User: The target is VirK protein from Dyella.

Target sequence: MHNYTAMRIMVLLGLALPAAGVSAQDTGGLRAKTFDTYNKIEKALENGQRLSVVLHFGGCDRTRSAAGGHVMLGRSDNHGGLPIQDFMILPDHIAFSLVHTTVDADNNIVYEFNRYKVSPTGTGSTSSAKVEMSTYSWKAGEMQAQPVTSYTCDTGGGGADFTG

Starting minibinder: MKMPEEELDEIEKLVNKLEKALKKKYPNDKKKAKKYRRFIEKGKSILKEAKSNGGEVDEAQFGILMFFRFSGGEVLEKLELS

Modelled complex:
């Protein structure tokens, strides 16, 4: 009903200080596993449930555009965590986008646009969901978005967590 | 933030095409069609406001316009294919 704020989990993957990479404890994460199939995600969104998605990049396959640079794994920003309010469910996937404001290494204000495509990994009713996410950025004052990176994640233990 | 008029025009063209395709694809699915029409109408409202306000949009509005810009073509293609 109102768990969208509980998924602002900061994930410190691969860039954790040498303190043995202590993982964040999952204080309510048993519910995070209940949306681990495409059909559950689709039904929840169709019924008006406020879901959020968090991508843990260490569990994802990094993909890149031919023209783009790589975004370093371990950025402190969590992609997602905001409620998915505006989406379209198509016969073979769900499409939505999220935007947030951040600051680059040179202290420029940057708008990050995250494009999501969520699709079933198979034809069965228990198939997990593949999540393809592409990030584009705009520096304040620029006319053109710059492609940053893409990830492919999976709800079956492959880095994508939907919670509601 | 300020959206160029040319981008607003391109997004508007795409939003209008999506509206037509959605009506054709889901003529009788009132629940699903209603949600998607609300999303389309939200995009149209943002475009109208931005055009009357020199292109100014807030972060949430920008995200909705960028959905149409970057995902709208693929969505349209899927809606037009049965």
């Amino acid at each position: 009903m109102h768990n969208y704020t509980a998924m602002r989990i900061m994930v410190l993957l691969g860039l954790a200080l040498p303190a043995a990479g202590v993982s964040a404890q999952d204080t309510g994460g048993l519910r995070a596993k209940t949306f681990d199939t495409y059909n559950k995600i689709e039904k929840a969104l169709e019924n008006g449930q406020r879901l959020s998605v968090v991508l843990h990049f260490g569990g994802c396959d990094r993909t890149r555009s031919a023209a783009g640079g790589h975004v370093m794994l371990g950025r402190s920003d969590n992609h997602g965590g905001l409620p998915i309010q505006d989406f379209m469910i198509l016969p073979d996937h769900i499409a939505f986008s999220l935007v947030h404001t951040t600051v680059d290494a040179d202290n420029n204000i940057v708008y990050e646009f995250n494009r999501y495509k969520v699709s079933p990994t198979g034809t069965g009713s228990t198939s997990s969901a593949k999540v393809e996410m592409s990030t584009y950025s705009w520096k304040a004052g620029e006319m053109q978005a710059q492609p940053v990176t893409s990830y492919t994640c999976d709800t079956g233990g492959g880095g994508a967590d939907f919670t509601g | 933030m300020k959206m160029p008029e040319e981008e607003l025009d391109e997004i508007e063209k795409l939003v209008n095409k999506l509206e037509k395709a959605l009506k054709k694809k889901y003529p009788n699915d009132k629940k699903k069609a209603k949600k998607y029409r609300r999303f389309i109408e939200k995009g149209k409202s943002i475009l109208k406001e931005a055009k009357s306000n020199g292109g100014e949009v807030d972060e949430a509005q920008f995200g909705i316009l960028m959905f149409f810009r970057f995902s709208g073509g693929e969505v349209l293609e899927k809606l037009e294919l049965s």

Advisor: All structures and binding changes described here are computer predictions, not laboratory measurements.

User: What does K35N/E59I/E74W do to the binder's affinity?

Advisor: It lowers predicted affinity, so the starting sequence remains the working design. In the original, Lys35 in helix 2 hydrogen-bonds to the backbone of target Glu46. In helix 3, Glu59 hydrogen-bonds to target Thr101, and Glu74 forms salt bridges with target Arg115 and Lys117. The variant cannot be placed reliably, so losing these polar links is only a possible explanation.

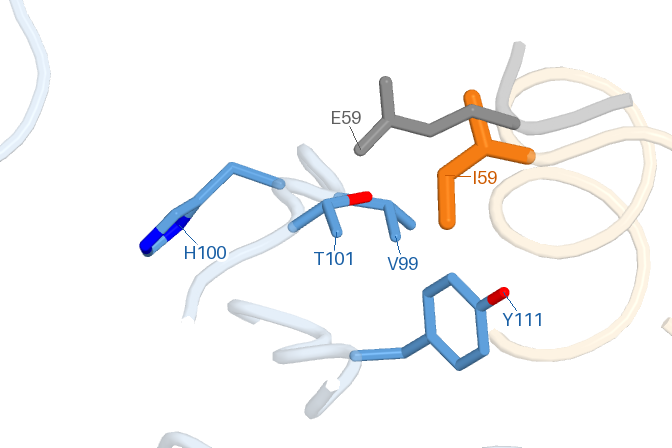
E59I near target Val99, His100 and Thr101, with the old side chain gray, the new one orange and target residues blue. These views use one predicted model apiece and draw its polar contacts as dashes; the description keeps to bonds found in a majority of the models.

User: Does K35Y/K42N reduce affinity?

Advisor: Yes, predicted affinity falls sharply, and the pair is dropped. Both helix 2 lysines face acidic target residues, Lys35 touching Glu46 and Lys42 pairing with Asp86. Removing both positive charges may be costly, but the variant's position on the target is uncertain.

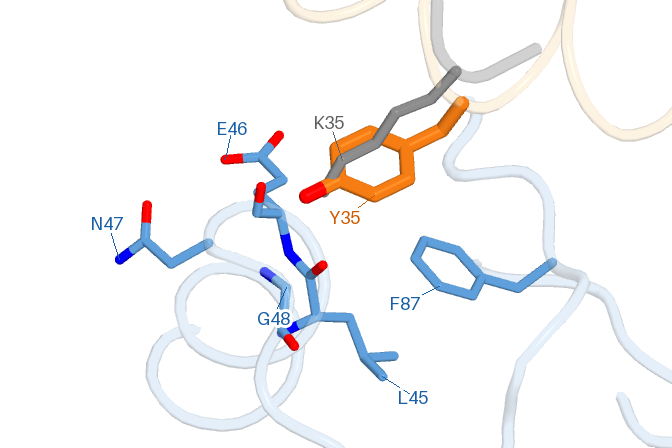
K35Y, laid onto the earlier design's pose, near target Leu45, Glu46 and Phe87.

User: Is binding preserved with F70W?

Advisor: No, predicted binding is reduced, so Phe70 stays. This helix 3 residue nestles among the target's aromatic Phe113, Tyr136 and Trp138. Tryptophan's larger ring may not fit, though there is no dependable model of the complex to show it.

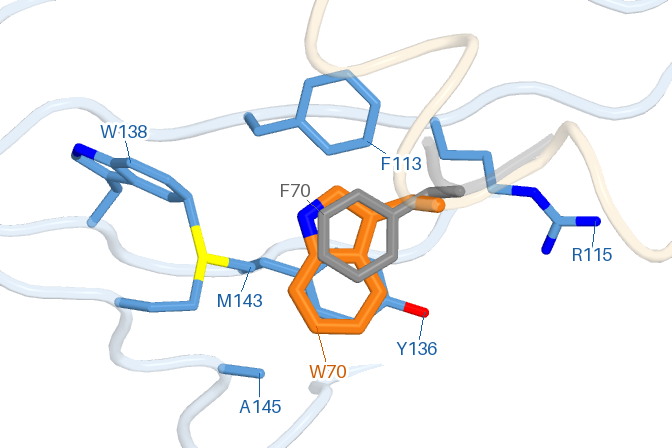
F70W beside target Phe113, Tyr136 and Trp138.

User: Would F62L/G63N/S71N hurt the binder's grip?

Advisor: No, it is predicted to improve it, and this becomes the working design. All three sit in helix 3. Gly63 only grazed the target, whereas Asn63 hydrogen-bonds to the backbone of target Ser97, Leu98 and Val99. An amide suits such a strand because it can both donate and accept hydrogen bonds. Leu62 keeps target Val99 and trades Trp138 for Tyr111, while Asn71 retains serine's bond to target Arg115. Asn63 is a plausible contributor, but the credit belongs to the set.

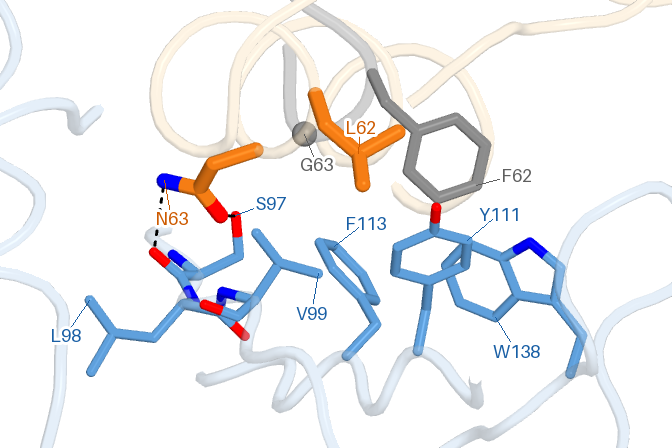
G63N and F62L near target Ser97, Leu98, Val99 and Tyr111.

User: Tell me plainly whether K35I/E74Y helps or harms binding.

Advisor: Neither, in the prediction, and it is not kept. Ile35 swaps lysine's salt bridge to target Glu46 for close contact with Glu46 and Phe87. Tyr74 gives up the salt bridges to target Arg115 and Lys117 but hydrogen-bonds to Lys117. The new contacts may offset the lost ones.

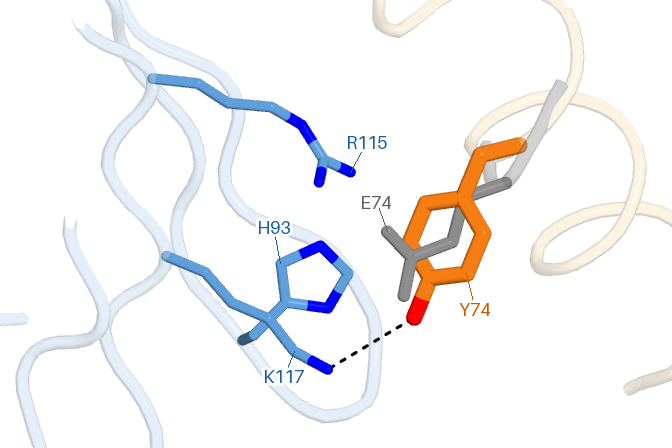
E74Y beside target His93, Arg115 and Lys117.

User: Would one anticipate weaker binding from F70Y/E74N than from the working design?

Advisor: Yes, weaker binding is predicted, and the pair is set aside. Tyr70 still meets target Phe113 and Ala145 but loses Tyr136. Asn74, shorter and uncharged, only brushes target His93 and Arg115, and glutamate's salt bridges are gone. Either change could be responsible.

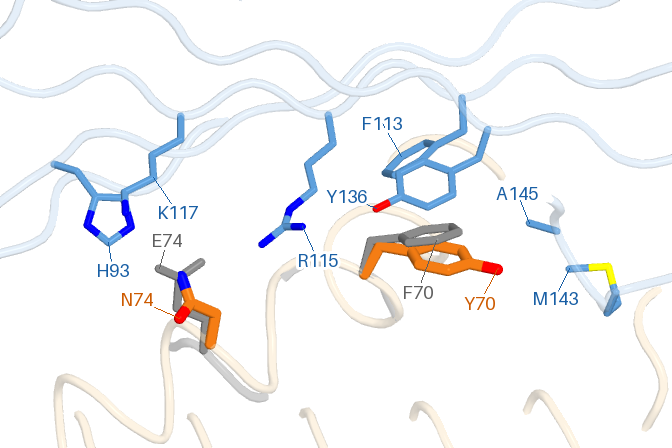
F70Y and E74N near target Phe113, Arg115, Lys117 and Tyr136.

User: What does E7M do to affinity?

Advisor: It raises predicted affinity and joins the working design. Glu7, in helix 1, hardly reached target Glu142 and Met143, while Met7 rests against Met143. A flexible nonpolar chain probably suits that neighbor better, and removing a negative charge near target Glu142 may also help.

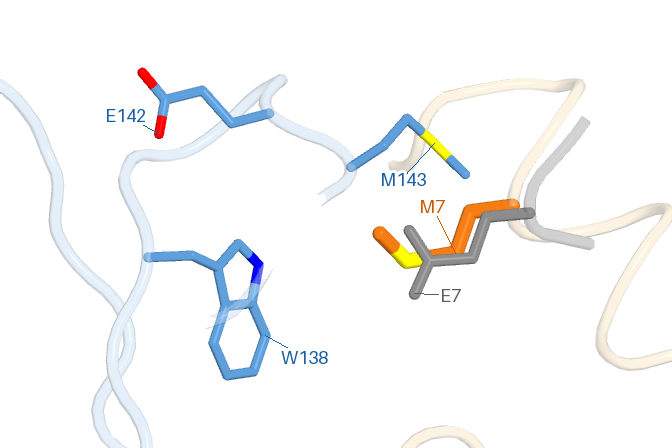
E7M near target Glu142 and Met143.

User: Does F70Y alone reduce affinity?

Advisor: Yes, predicted affinity drops, so it is not adopted. The ring keeps target Phe113 but again loses Tyr136. Since tryptophan also fares worse, this site seems to fit phenylalanine closely, with little tolerance for added bulk or polarity.

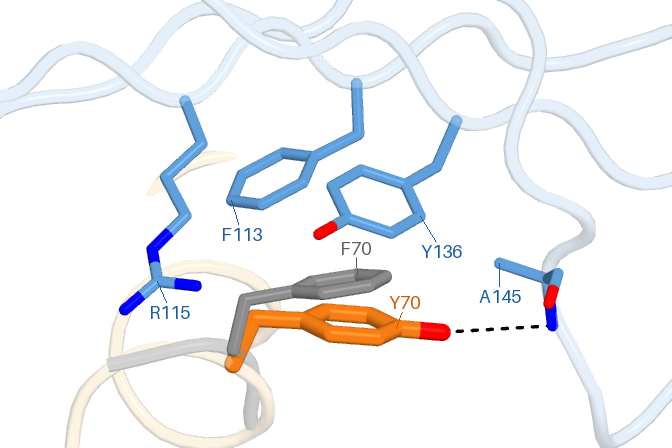
F70Y beside target Phe113, Tyr136 and Ala145.

User: Is binding preserved with K35V/F39Q/L62Q?

Advisor: No, predicted binding is greatly reduced, and the working design stands. Phe39 in helix 2 spans target Asp86, Phe87 and Met88, but Gln39 reaches only Met88. Gln62 keeps leucine's target partners, Val99 and Tyr111, while bringing a polar group to that hydrophobic surface. Val35 makes no lasting contact, though lysine's was already faint here. Lost hydrophobic packing is a likely cause.

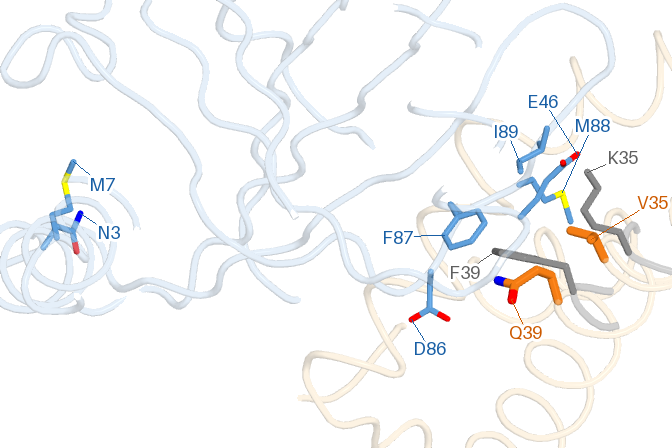
F39Q and K35V near target Glu46, Asp86, Phe87 and Met88.

User: Would K34R hurt the grip?

Advisor: No, predicted binding holds steady, and Lys34 stays. Neither side chain at this helix 2 position touches the target consistently, and the charge is unchanged.

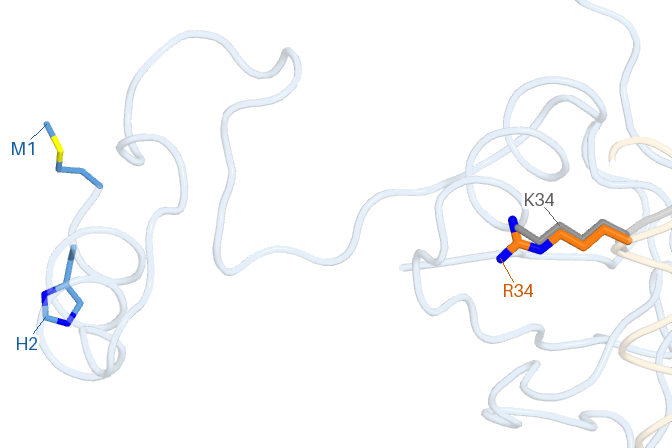
K34R with target Met1 and His2.

User: Plainly, does K42M/F67P/E74A help or harm?

Advisor: It harms predicted binding severely and is discarded. It removes the charges with which Lys42 pairs with target Asp86, and Glu74 with target Arg115 and Lys117. It also removes the Phe67 ring that lies against target Met88, Ala95 and Phe96. Proline could distort helix 3 as well, but no trustworthy arrangement emerges to check this.

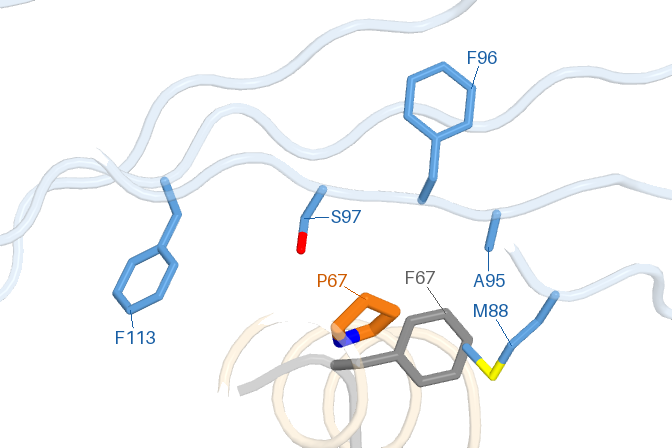
F67P near target Met88, Ala95 and Phe96.

User: Would one expect Y36V/K78S to bind less well than the working design?

Advisor: No, better binding is expected, and both replacements carry forward. In helix 2, Val36 keeps tyrosine's contact with target Met88 but lets go of Leu90. In helix 3, Ser78 hydrogen-bonds to target Asp92 where lysine made a salt bridge. Binder Phe68, Leu79 and Ser82 gain contact with target Met88, Leu90 and Pro91, respectively. Smaller side chains may let the helices settle closer, though neither replacement is tested alone.

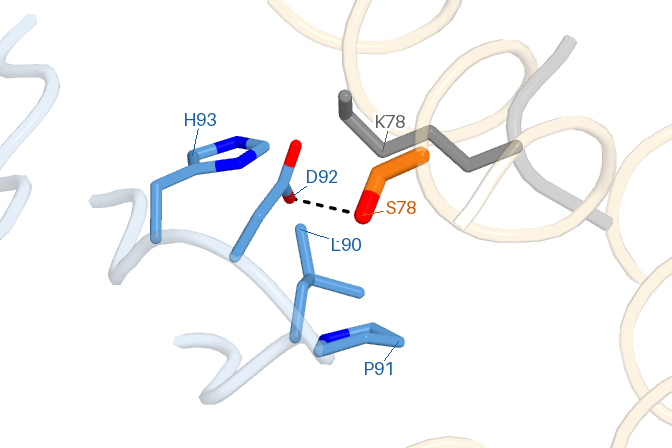
K78S near target Leu90, Pro91 and Asp92.

User: What does P4L/N63Y/M66L do to affinity?

Advisor: It lowers predicted affinity greatly and is not kept. Leu4, in the opening loop, loses proline's contact with target Met143. Tyr63 still bonds to target Ser97, but no longer to the backbone of Leu98 and Val99. Leu66 in helix 3 keeps methionine's target partners, Phe113 and Trp138. The whole binder shifts, perhaps to accommodate the tyrosine.

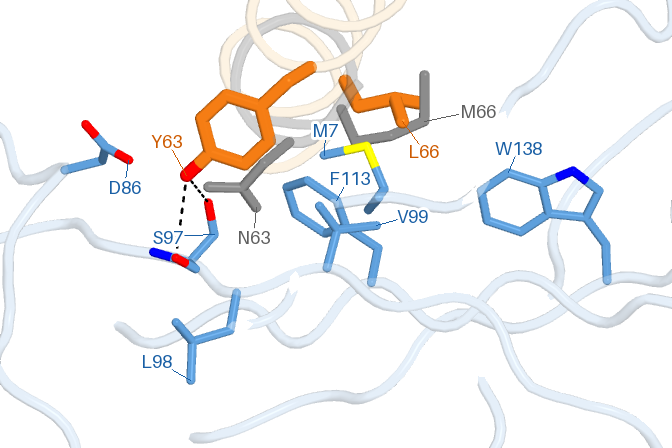
N63Y and M66L near target Ser97, Val99, Phe113 and Trp138.

User: Does K35S reduce affinity?

Advisor: No, predicted affinity rises, and Ser35 enters the working design. Lysine bonded to the backbone of target Glu46. Serine instead tucks against target Phe87 and Ile89 and hydrogen-bonds to the Ile89 backbone, so a short polar side chain seems to suit this strand edge. Earlier replacements here all came with other changes, which obscures their own effects.

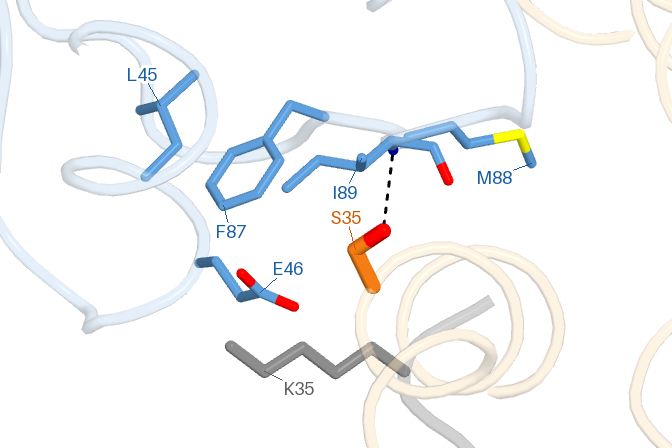
K35S near target Glu46, Phe87 and Ile89.

User: Is binding preserved with V75A?

Advisor: Yes, predicted binding is essentially preserved, though Val75 is retained. Alanine at this helix 3 position loses target Met88 but keeps Leu90. New contacts elsewhere, such as binder Leu79 with target Pro91, may compensate.

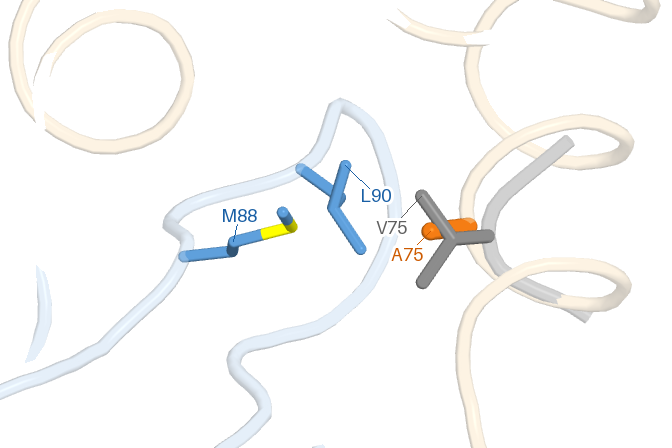
V75A beside target Met88 and Leu90.

User: Would K42L/N63Y hurt the grip?

Advisor: Yes, the predicted grip is much weaker, so both are left out. Leu42 loses the salt bridge to target Asp86 and finds no stable partner. Tyr63 reaches target Phe113 but again forfeits the backbone bonds to Leu98 and Val99, and nearby binder Glu59 loses its bond to the backbone of target Thr101. The ring may disrupt this polar network, but its effect cannot be separated from that of Leu42.

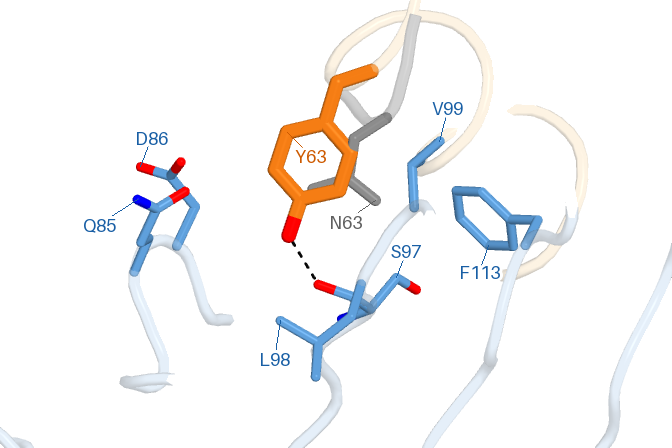
N63Y near target Ser97, Leu98, Val99 and Phe113.

User: Tell me plainly whether L62F/F67Y helps or harms.

Advisor: It harms predicted binding and is not adopted. Phe62 keeps target Tyr111 and Trp138 but loses Val99. Tyr67 retains phenylalanine's partners and adds target Ser97 and Phe113. The contacts do not clearly explain the decline, though burying a hydroxyl could carry a cost.

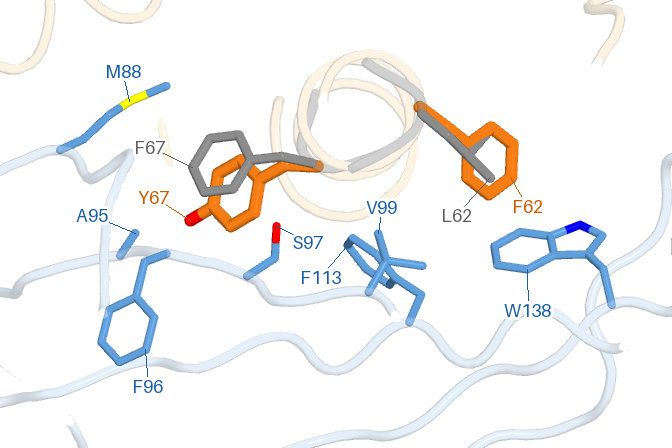
F67Y and L62F near target Met88, Phe96, Val99 and Trp138.

User: Which design comes out best, and what does this target want?

Advisor: The best carries E7M/K35S/Y36V/F62L/G63N/S71N/K78S. It is predicted to bind far better than the start, with a confidently modelled interface.

Final sequence: MKMPEEMLDEIEKLVNKLEKALKKKYPNDKKKAKSVRRFIEKGKSILKEAKSNGGEVDEAQLNILMFFRFNGGEVLESLELS

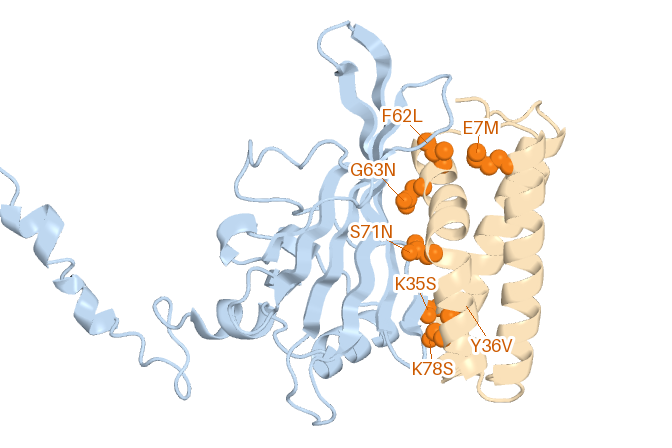
The final complex, with the target pale blue, the binder pale orange and side chains that differ from the start as orange spheres.

The predictions favor a hydrophobic core from binder helices 2 and 3. Phe39 and Phe67 cover the region around target Met88, while Leu62, Met66 and Phe70 meet the aromatic surface of target Tyr111, Phe113, Tyr136 and Trp138. At the rim, a nonpolar binder Met7 suits target Met143.

They also favor compact polar side chains against the target's strands: Ser35 for the Ile89 backbone, and Asn63 for Ser97 through Val99. Smaller residues at binder positions 36 and 78 do well together. Binder Lys42 looks worth keeping opposite target Asp86, although it is never replaced alone. Binder Glu74 complements target Arg115 and Lys117, but one variant does as well without it. Arginine at binder position 34 and alanine at 75 are tolerated.

The clearest thing to avoid is tyrosine or tryptophan at binder position 70. On evidence from combined replacements only, the predictions also argue against tyrosine at 63, glutamine at 39 and 62, and proline or tyrosine at 67.